A binder for this M23 family metallopeptidase from Vibrio vulnificus had to cover a chemically mixed surface, where aliphatic and aromatic side chains lie among charged ones. Burying nonpolar groups generally favors association, whereas burying a polar group costs it its water and pays only if a partner is waiting. The problem was to meet both demands with a minibinder of 74 residues. All structures here were computed, and each reported effect reflects a prediction about the interface rather than a measurement.

Target sequence: MPTESYTVAPRSFGSNRGARKYAGCDLYAKEGSRVFAMADGEIMKFYEFYGGTYALEVKHGKAVVRYGEISGRLADGVSIGAKIQQVQHIAYVGKVVLKSGWTGEMLHLEIYDGSATGILRATLSESPYQRRKDLINPTDILNMAQKRLPS

Starting binder: MRFSELSSDPRAPYINEVLGFFIPVDAFIGEVDKFSKKTRKVLIELVELALKSGNFSKKEKKRLRKFLKALKKA

The predicted pose of the binder on its target:
Amino acid sequence: MPTESYTVAPRSFGSNRGARKYAGCDLYAKEGSRVFAMADGEIMKFYEFYGGTYALEVKHGKAVVRYGEISGRLADGVSIGAKIQQVQHIAYVGKVVLKSGWTGEMLHLEIYDGSATGILRATLSESPYQRRKDLINPTDILNMAQKRLPS
Amino acid sequence: MRFSELSSDPRAPYINEVLGFFIPVDAFIGEVDKFSKKTRKVLIELVELALKSGNFSKKEKKRLRKFLKALKKA
Repeated sequence: MPTESYTVAPRSFGSNRGARKYAGCDLYAKEGSRVFAMADGEIMKFYEFYGGTYALEVKHGKAVVRYGEISGRLADGVSIGAKIQQVQHIAYVGKVVLKSGWTGEMLHLEIYDGSATGILRATLSESPYQRRKDLINPTDILNMAQKRLPS
Repeated sequence: MRFSELSSDPRAPYINEVLGFFIPVDAFIGEVDKFSKKTRKVLIELVELALKSGNFSKKEKKRLRKFLKALKKA
């Protein structure tokens, strides 16, 4: 399988996942790898997620980013209501473990533009992604995030 | 795919292992029309946060302001 995870199915946004389309981009990384914030923001929610992992919802301006498939251990000083800075260590990559025996180690990233509020999940009839209507494709933003600032 | 930039970029291993340095400072000003409206909305928020952050030089901030202007105009 490809090593550039978030641009290739099944890790890419919009890839087929049975009845739904994939709502985020996956970045392969070993369990325990540090996760860093993509911008200044505020921690909004932390909860159990898929296959024994957790998710962290962070508000970056009006946008909401879900840092998913992380472990249950947050970085020091990271809790609901905390202000965080760009490049701050906030979490650790987790390990998905399914009953089938399948395992996965990656950061799962979803981005929402902030034009809606409330829970991020939706029904399939509301969205082929089963997500809130302000979900965006993160790919173009991630491609920019690979660029280092010129000195 | 346009990921020749991705695979040849010296920063590519950094983003693949660590998500953190989101900085939309280069090359995309002339391409803002290629982004969806929703993507531009989020980019505006991220660039505005970057300008407030203290992480960027005067030169870099000037480029970010130019990018921000292009995003808002599209």

Each round made several substitutions in the incumbent, the best binder up to that point.

## Round 1: Leucines of helix 3

Carrying L43E, L46Y and L49H, the binder was predicted to bind far worse than the starting design. Its Leu43 had rested against the target's Ile141 and Met144, Leu46 against Ile141, and Leu49 against His60. The variant could not be placed reliably, plausibly because this nonpolar face had acquired charge, polarity and bulk at once.

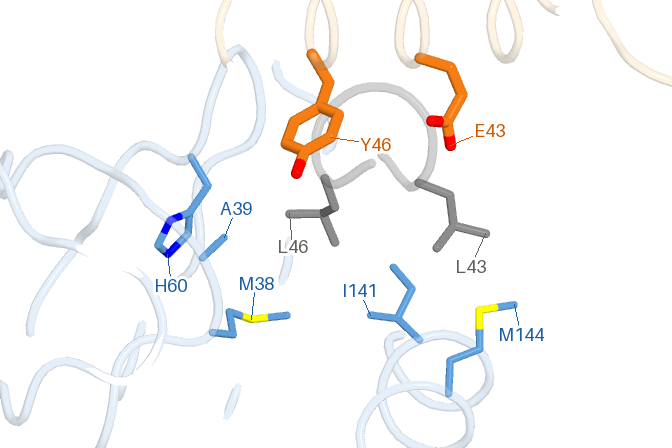
L46Y and L43E overlaid on the earlier complex near Ile141 and Met144, with old side chains gray, new ones orange and target residues blue. Only one of the repeated predictions is pictured each time, with dashes for its possible hydrogen bonds; a bond that most other predictions lack is treated as absent in the text.

## Round 2: Two loop positions

Modelled binding of the D9T, L19I variant paralleled the incumbent's. The binder shifted, and its residue 19 exchanged the target's Tyr67, Leu107 and Leu109 for Ala39 and Gln86, suggesting that the original contacts were replaceable. Position 9 made no lasting contact in either form.

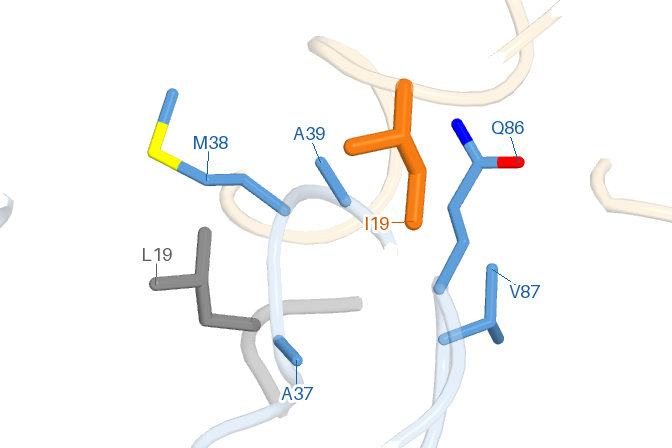
L19I near target Ala39 and Gln86, with the old binder superimposed on the new placement.

## Round 3: Between helices 1 and 2

Taken together, I15V, L19E, G20D and F22G appeared in the predictions to disfavor binding strongly. In the repositioned binder, Glu19 found no steady partner, while Val15 only grazed the target's Ala145, and Asp20 and Gly22 its Arg148. Losing the nonpolar contacts of Leu19 and Phe22, which had covered target Ala145, probably contributed.

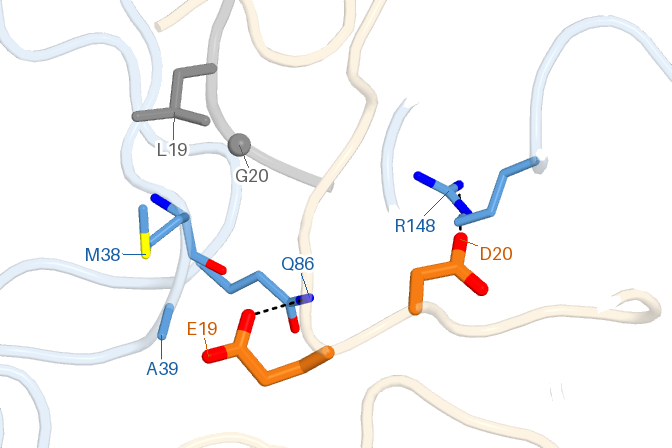
L19E and G20D with target Met38, Gln86 and Arg148, the old binder superimposed on the new placement.

## Round 4: Dispersed positions

I15V, E17A, I23E and N55R were computed to boost binding, and the variant became the incumbent. Binder Glu23 formed a salt bridge with target Lys147, which isoleucine had only brushed. Arg55 traded asparagine's hydrogen bond to target Gln86 for a salt bridge with Asp40 and contact with Gln85. As the binder shifted, its Val15 met target Phe36, its Ala17 grazed Ala145, and its Asp9 paired with Arg34. Charge complementarity was a likely benefit, although no substitution was isolated.

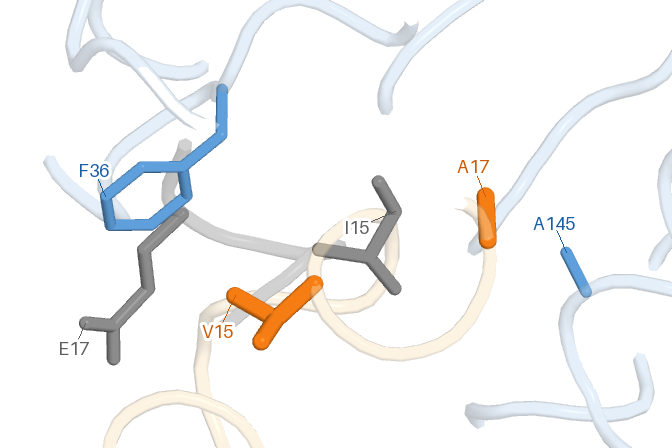
E17A and I15V near target Ala145 and Phe36, with the old binder superimposed on the new placement.

## Round 5: The amino-terminal region

F3I with A17L spared predicted affinity, and the incumbent stayed. Binder residue 3 moved from target Val87 to Gln86, and the longer Leu17 reached Met38. The added nonpolar contact brought no evident net gain.

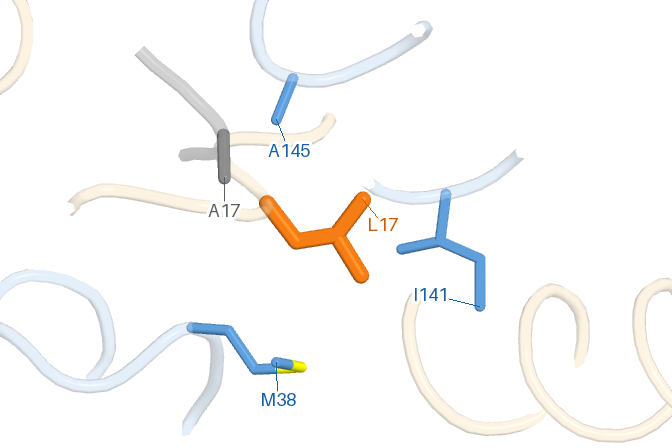
A17L beside target Met38, Ile141 and Ala145.

## Round 6: Side-chain size and polarity

The computed verdict on R11Q, V18Y and L49N was reduced binding. Binder Val18 had fitted against target Met38 and Val87, whereas tyrosine made only glancing contacts, perhaps being too large. Asn49 gave up leucine's contact with target His60, and Gln11 had no steady partner. Binder Lys38 also lost its hydrogen bonds to the backbone of target Lys133 and Leu135.

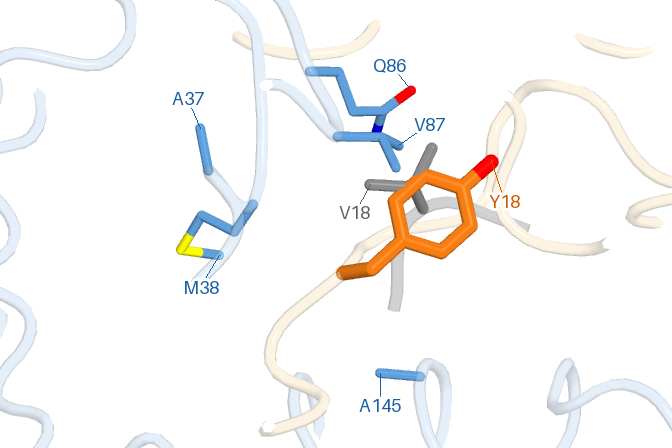
V18Y among target Met38, Gln86, Val87 and Ala145.

## Round 7: Phe35 and Val42

With F35H and V42A, the binder was expected to bind far worse than the incumbent, and no dependable complex emerged. Its Phe35 had leaned on target Asp140, while Val42 had nestled among Ala63, Ile111, Asp113, Ile136 and Ile141. Alanine would probably underfill that largely hydrophobic pocket, though the histidine may have shared responsibility.

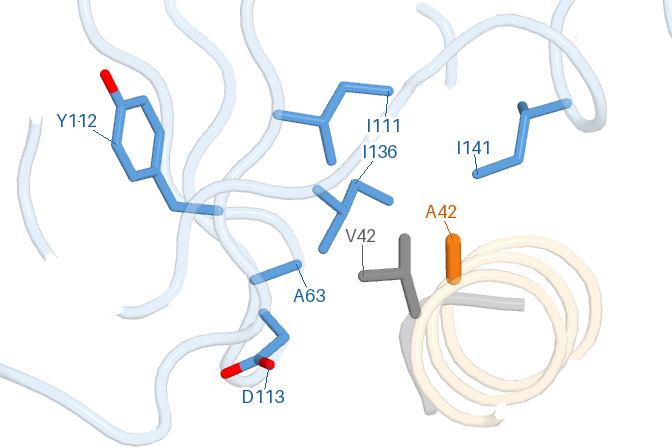
V42A overlaid on the earlier complex among target Ala63, Ile111, Ile136 and Ile141.

## Round 8: The start of helix 1

The R11N, P13F variant matched the incumbent in predicted binding and was not retained. Unlike proline, binder Phe13 engaged the target, at Pro2, Leu27, Ala29, Val93 and Leu107, and both new residues formed main-chain hydrogen bonds with Arg34. The binder shifted and its Val18 left target Met38, which may have offset these gains.

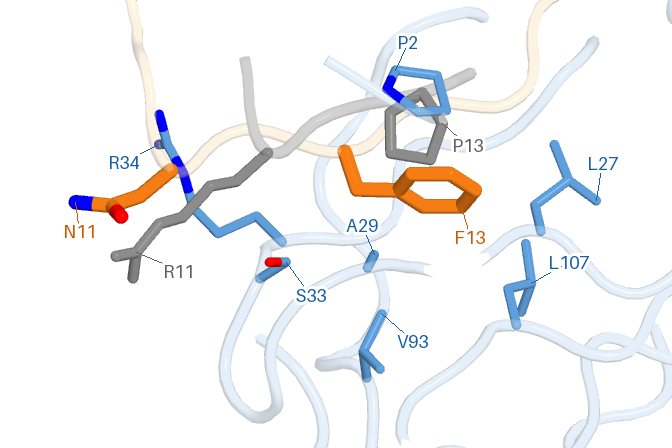
P13F and R11N near target Pro2, Leu27, Arg34, Val93 and Leu107.

## Round 9: In and before helix 1

As a group, L6S, A12E and Y14W appeared neutral in the model. Binder Glu12 gained a salt bridge with target Arg34, but Ser6 lost leucine's contact with Val87, and Trp14 remained as peripheral as the tyrosine. Gain and loss may have cancelled, and the incumbent stood.

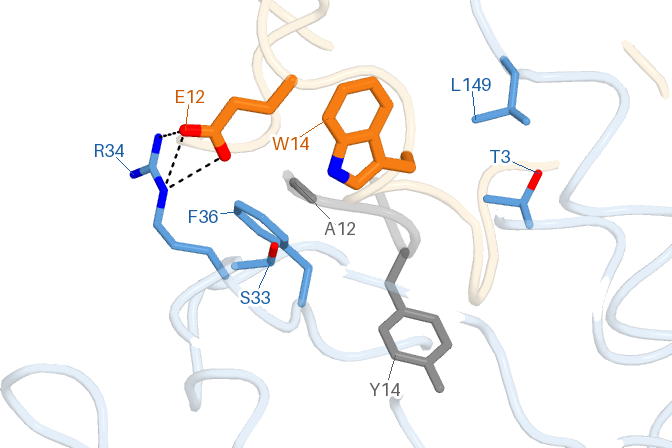
Y14W and A12E near target Thr3, Ser33 and Arg34, with the old binder superimposed on the new placement.

## Round 10: Charged and aromatic positions

R11L, A12K, F28M and R55H were predicted to compromise binding. Binder His55 kept a hydrogen bond to target Asp40 but lost the salt bridge, as would suit a mostly uncharged side chain. Met28 retained phenylalanine's contact with target Met144 while exchanging Leu149 for Lys147. In the shifted complex, Lys12 contributed little, and Leu11's new contacts with target Ala29 and Ser33 evidently did not compensate.

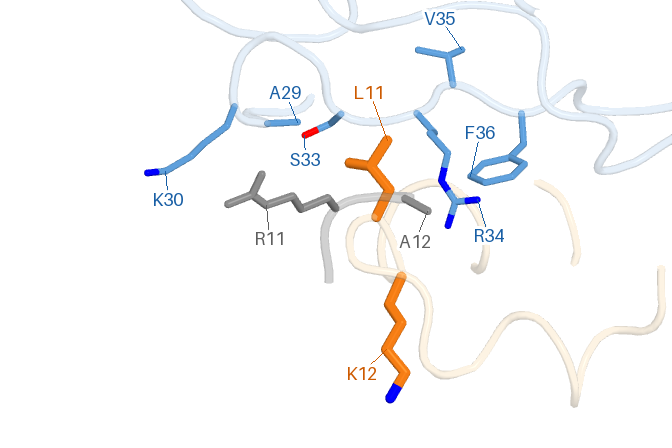
R11L and A12K near target Ala29, Ser33 and Arg34.

## Round 11: Conservative exchanges

E23D with L43M left computed affinity about the same, so the incumbent remained. The shorter Asp23 paired with target Arg148 instead of Lys147, while Met43 stayed against Ile141 and exchanged Met144 for Asp140. Each preserved its position's chemical character, which probably explained the tolerance.

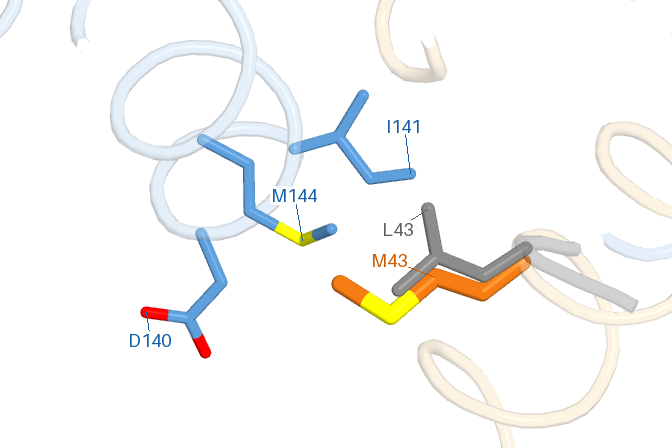
L43M beside target Asp140, Ile141 and Met144.

## Round 12: Positions 17, 19 and 24

For A17E, L19Y and P24S, the modelled verdict was improved binding, and all were carried forward. Binder Leu19 had no steady partner in the incumbent, whereas tyrosine lay against target Phe36, Met38 and Val87, a patch suited to an aromatic ring. The restored Glu17 touched target Thr3 and hydrogen-bonded to Gln146. Ser24 hydrogen-bonded to the backbone of target Met144, which proline, lacking a donor, could not do. Any of these might have helped.

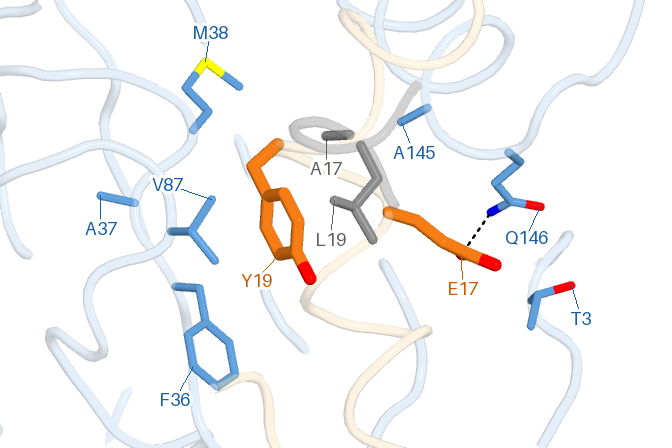
A17E and L19Y with target Thr3, Phe36, Met38, Val87 and Gln146.

## Round 13: Hydroxyl groups in helix 2

Bearing V25T and F28Y, the binder was predicted to bind better than the incumbent, which it replaced. Its Tyr28 kept phenylalanine's contacts with target Met144 and Arg148, left Asn143, Lys147 and Leu149, reached Pro150, and hydrogen-bonded to the Arg148 backbone. Thr25, like valine, only skimmed Met144, making tyrosine the likelier contributor. Elsewhere, binder Val18 gained contact with target Leu142.

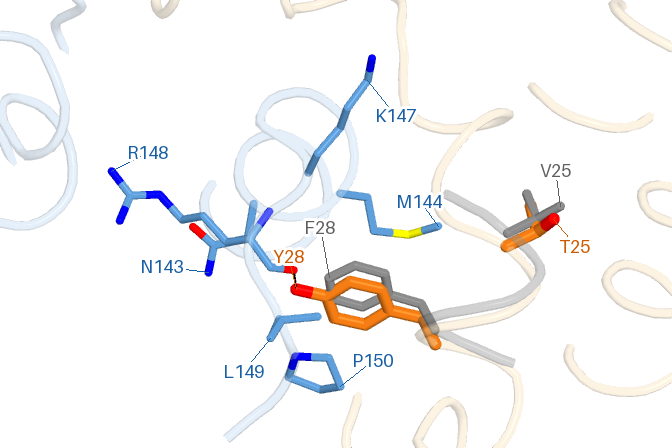
F28Y and V25T near target Met144, Arg148 and Pro150.

## Round 14: Glu23 and Val42

Computed binding of the E23P, V42H variant fell far below the incumbent's, with no trustworthy placement. Proline removed the charge that paired with target Lys147 and may have distorted helix 2. Histidine was probably too large and polar for the pocket formed around valine by target Ala63, Ile111, Ile136 and Ile141.

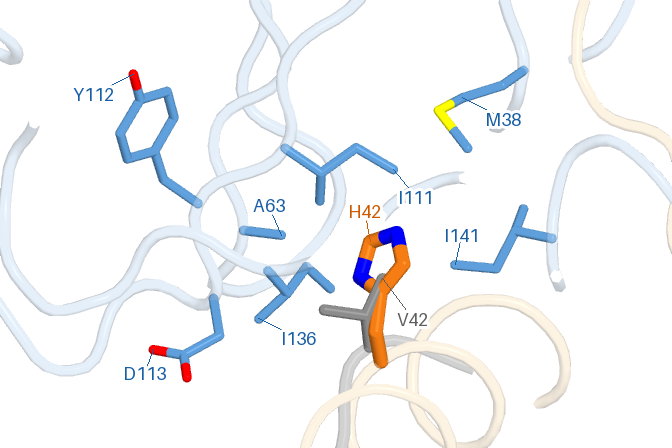
V42H among target Ala63, Ile111, Asp113, Ile136 and Ile141.

## Round 15: Loops and helix 2

In combination, L6V, V18A, F22Y and E23D appeared to weaken modelled binding. Binder residue 6 lost target Phe36, residue 18 kept Met38 but lost Leu142, and Asp23 merely approached Lys147 without finding another salt bridge. Tyr22 preserved phenylalanine's contact with target Gln86. The shortened side chains seemed unable to reach their former partners.

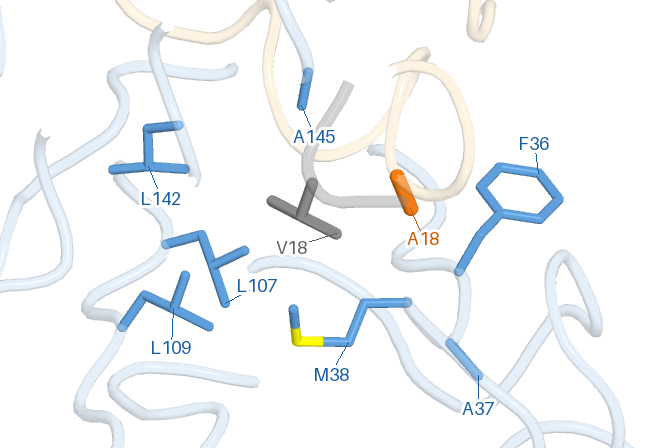
V18A near target Phe36, Met38 and Leu142.

## Round 16: Helices 2 and 3

F22L, L43K and S53N were predicted to compromise binding severely, and no credible complex was obtained. Binder Phe22 had touched target Gln86, and Ser53 had only bordered Asp40. Lysine at 43 would put a charge against target Ile141 and Met144. As with glutamate earlier, the cost of burying it was a plausible cause, consistent with the tolerance of methionine.

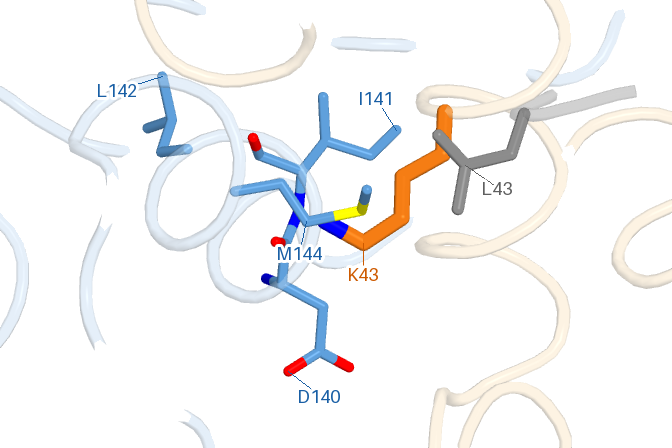
L43K overlaid on the earlier complex beside target Asp140, Ile141 and Met144.

## Round 17: The end of helix 1

Y14L, V15T and E17A lowered predicted affinity. Binder residue 14 left target Pro2 and residue 17 left Gln146, although Thr15 met Phe36. The binder shifted, separating its Val18, Tyr19 and Phe22 from target Leu142, Phe36 and Gln86, respectively. Alanine at 17 had earlier belonged to an improved variant, so the loss probably depended on its context.

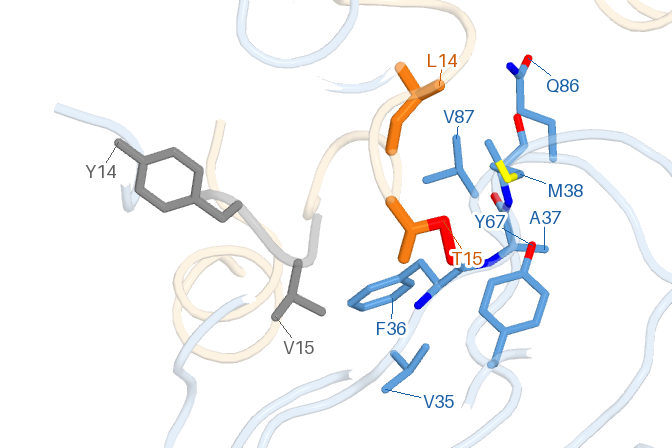
Y14L and V15T near target Phe36 and Met38, with the old binder superimposed on the new placement.

## The resulting design

The best design came from round 13. It differed from the start by I15V, L19Y, I23E, P24S, V25T, F28Y and N55R, and was predicted to bind far better, through a confidently modelled interface.

Final binder: MRFSELSSDPRAPYVNEVYGFFESTDAYIGEVDKFSKKTRKVLIELVELALKSGRFSKKEKKRLRKFLKALKKA

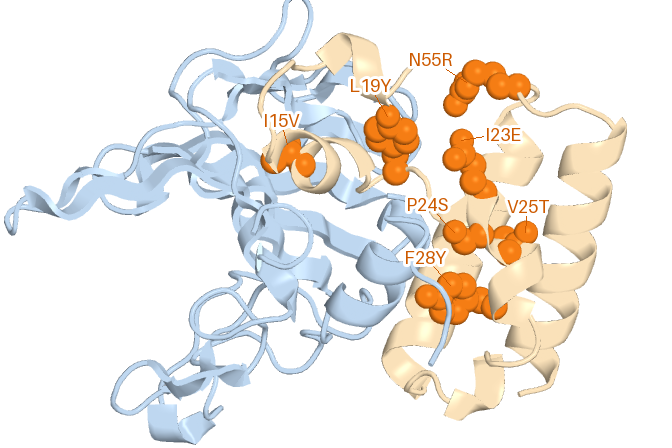
The final complex, with the target pale blue, the binder pale orange and side chains that differ from the start as orange spheres.

Because substitutions always came in groups, the preferences at individual positions remained inferences. The predictions favored a nonpolar core on binder helix 3, with a compact valine at 42 among target Ala63, Ile111, Ile136 and Ile141, leucine or methionine at 43 against Ile141, and leucines at 46 and 49. They also favored binder Val18 and Tyr19 over the patch around target Met38, and aromatic residues at 28 and 35 near Met144.

Around this core, the favored polar residues had specific partners: binder Glu23 with target Lys147, Arg55 with Asp40, and Lys38, Ser24 and Tyr28 with the target backbone. Extra contacts from binder positions 11 to 13 brought no net predicted gain. The predictions argued against charge at binder positions 19 and 43, a smaller or bulkier residue at 18 or 42, and proline at 23.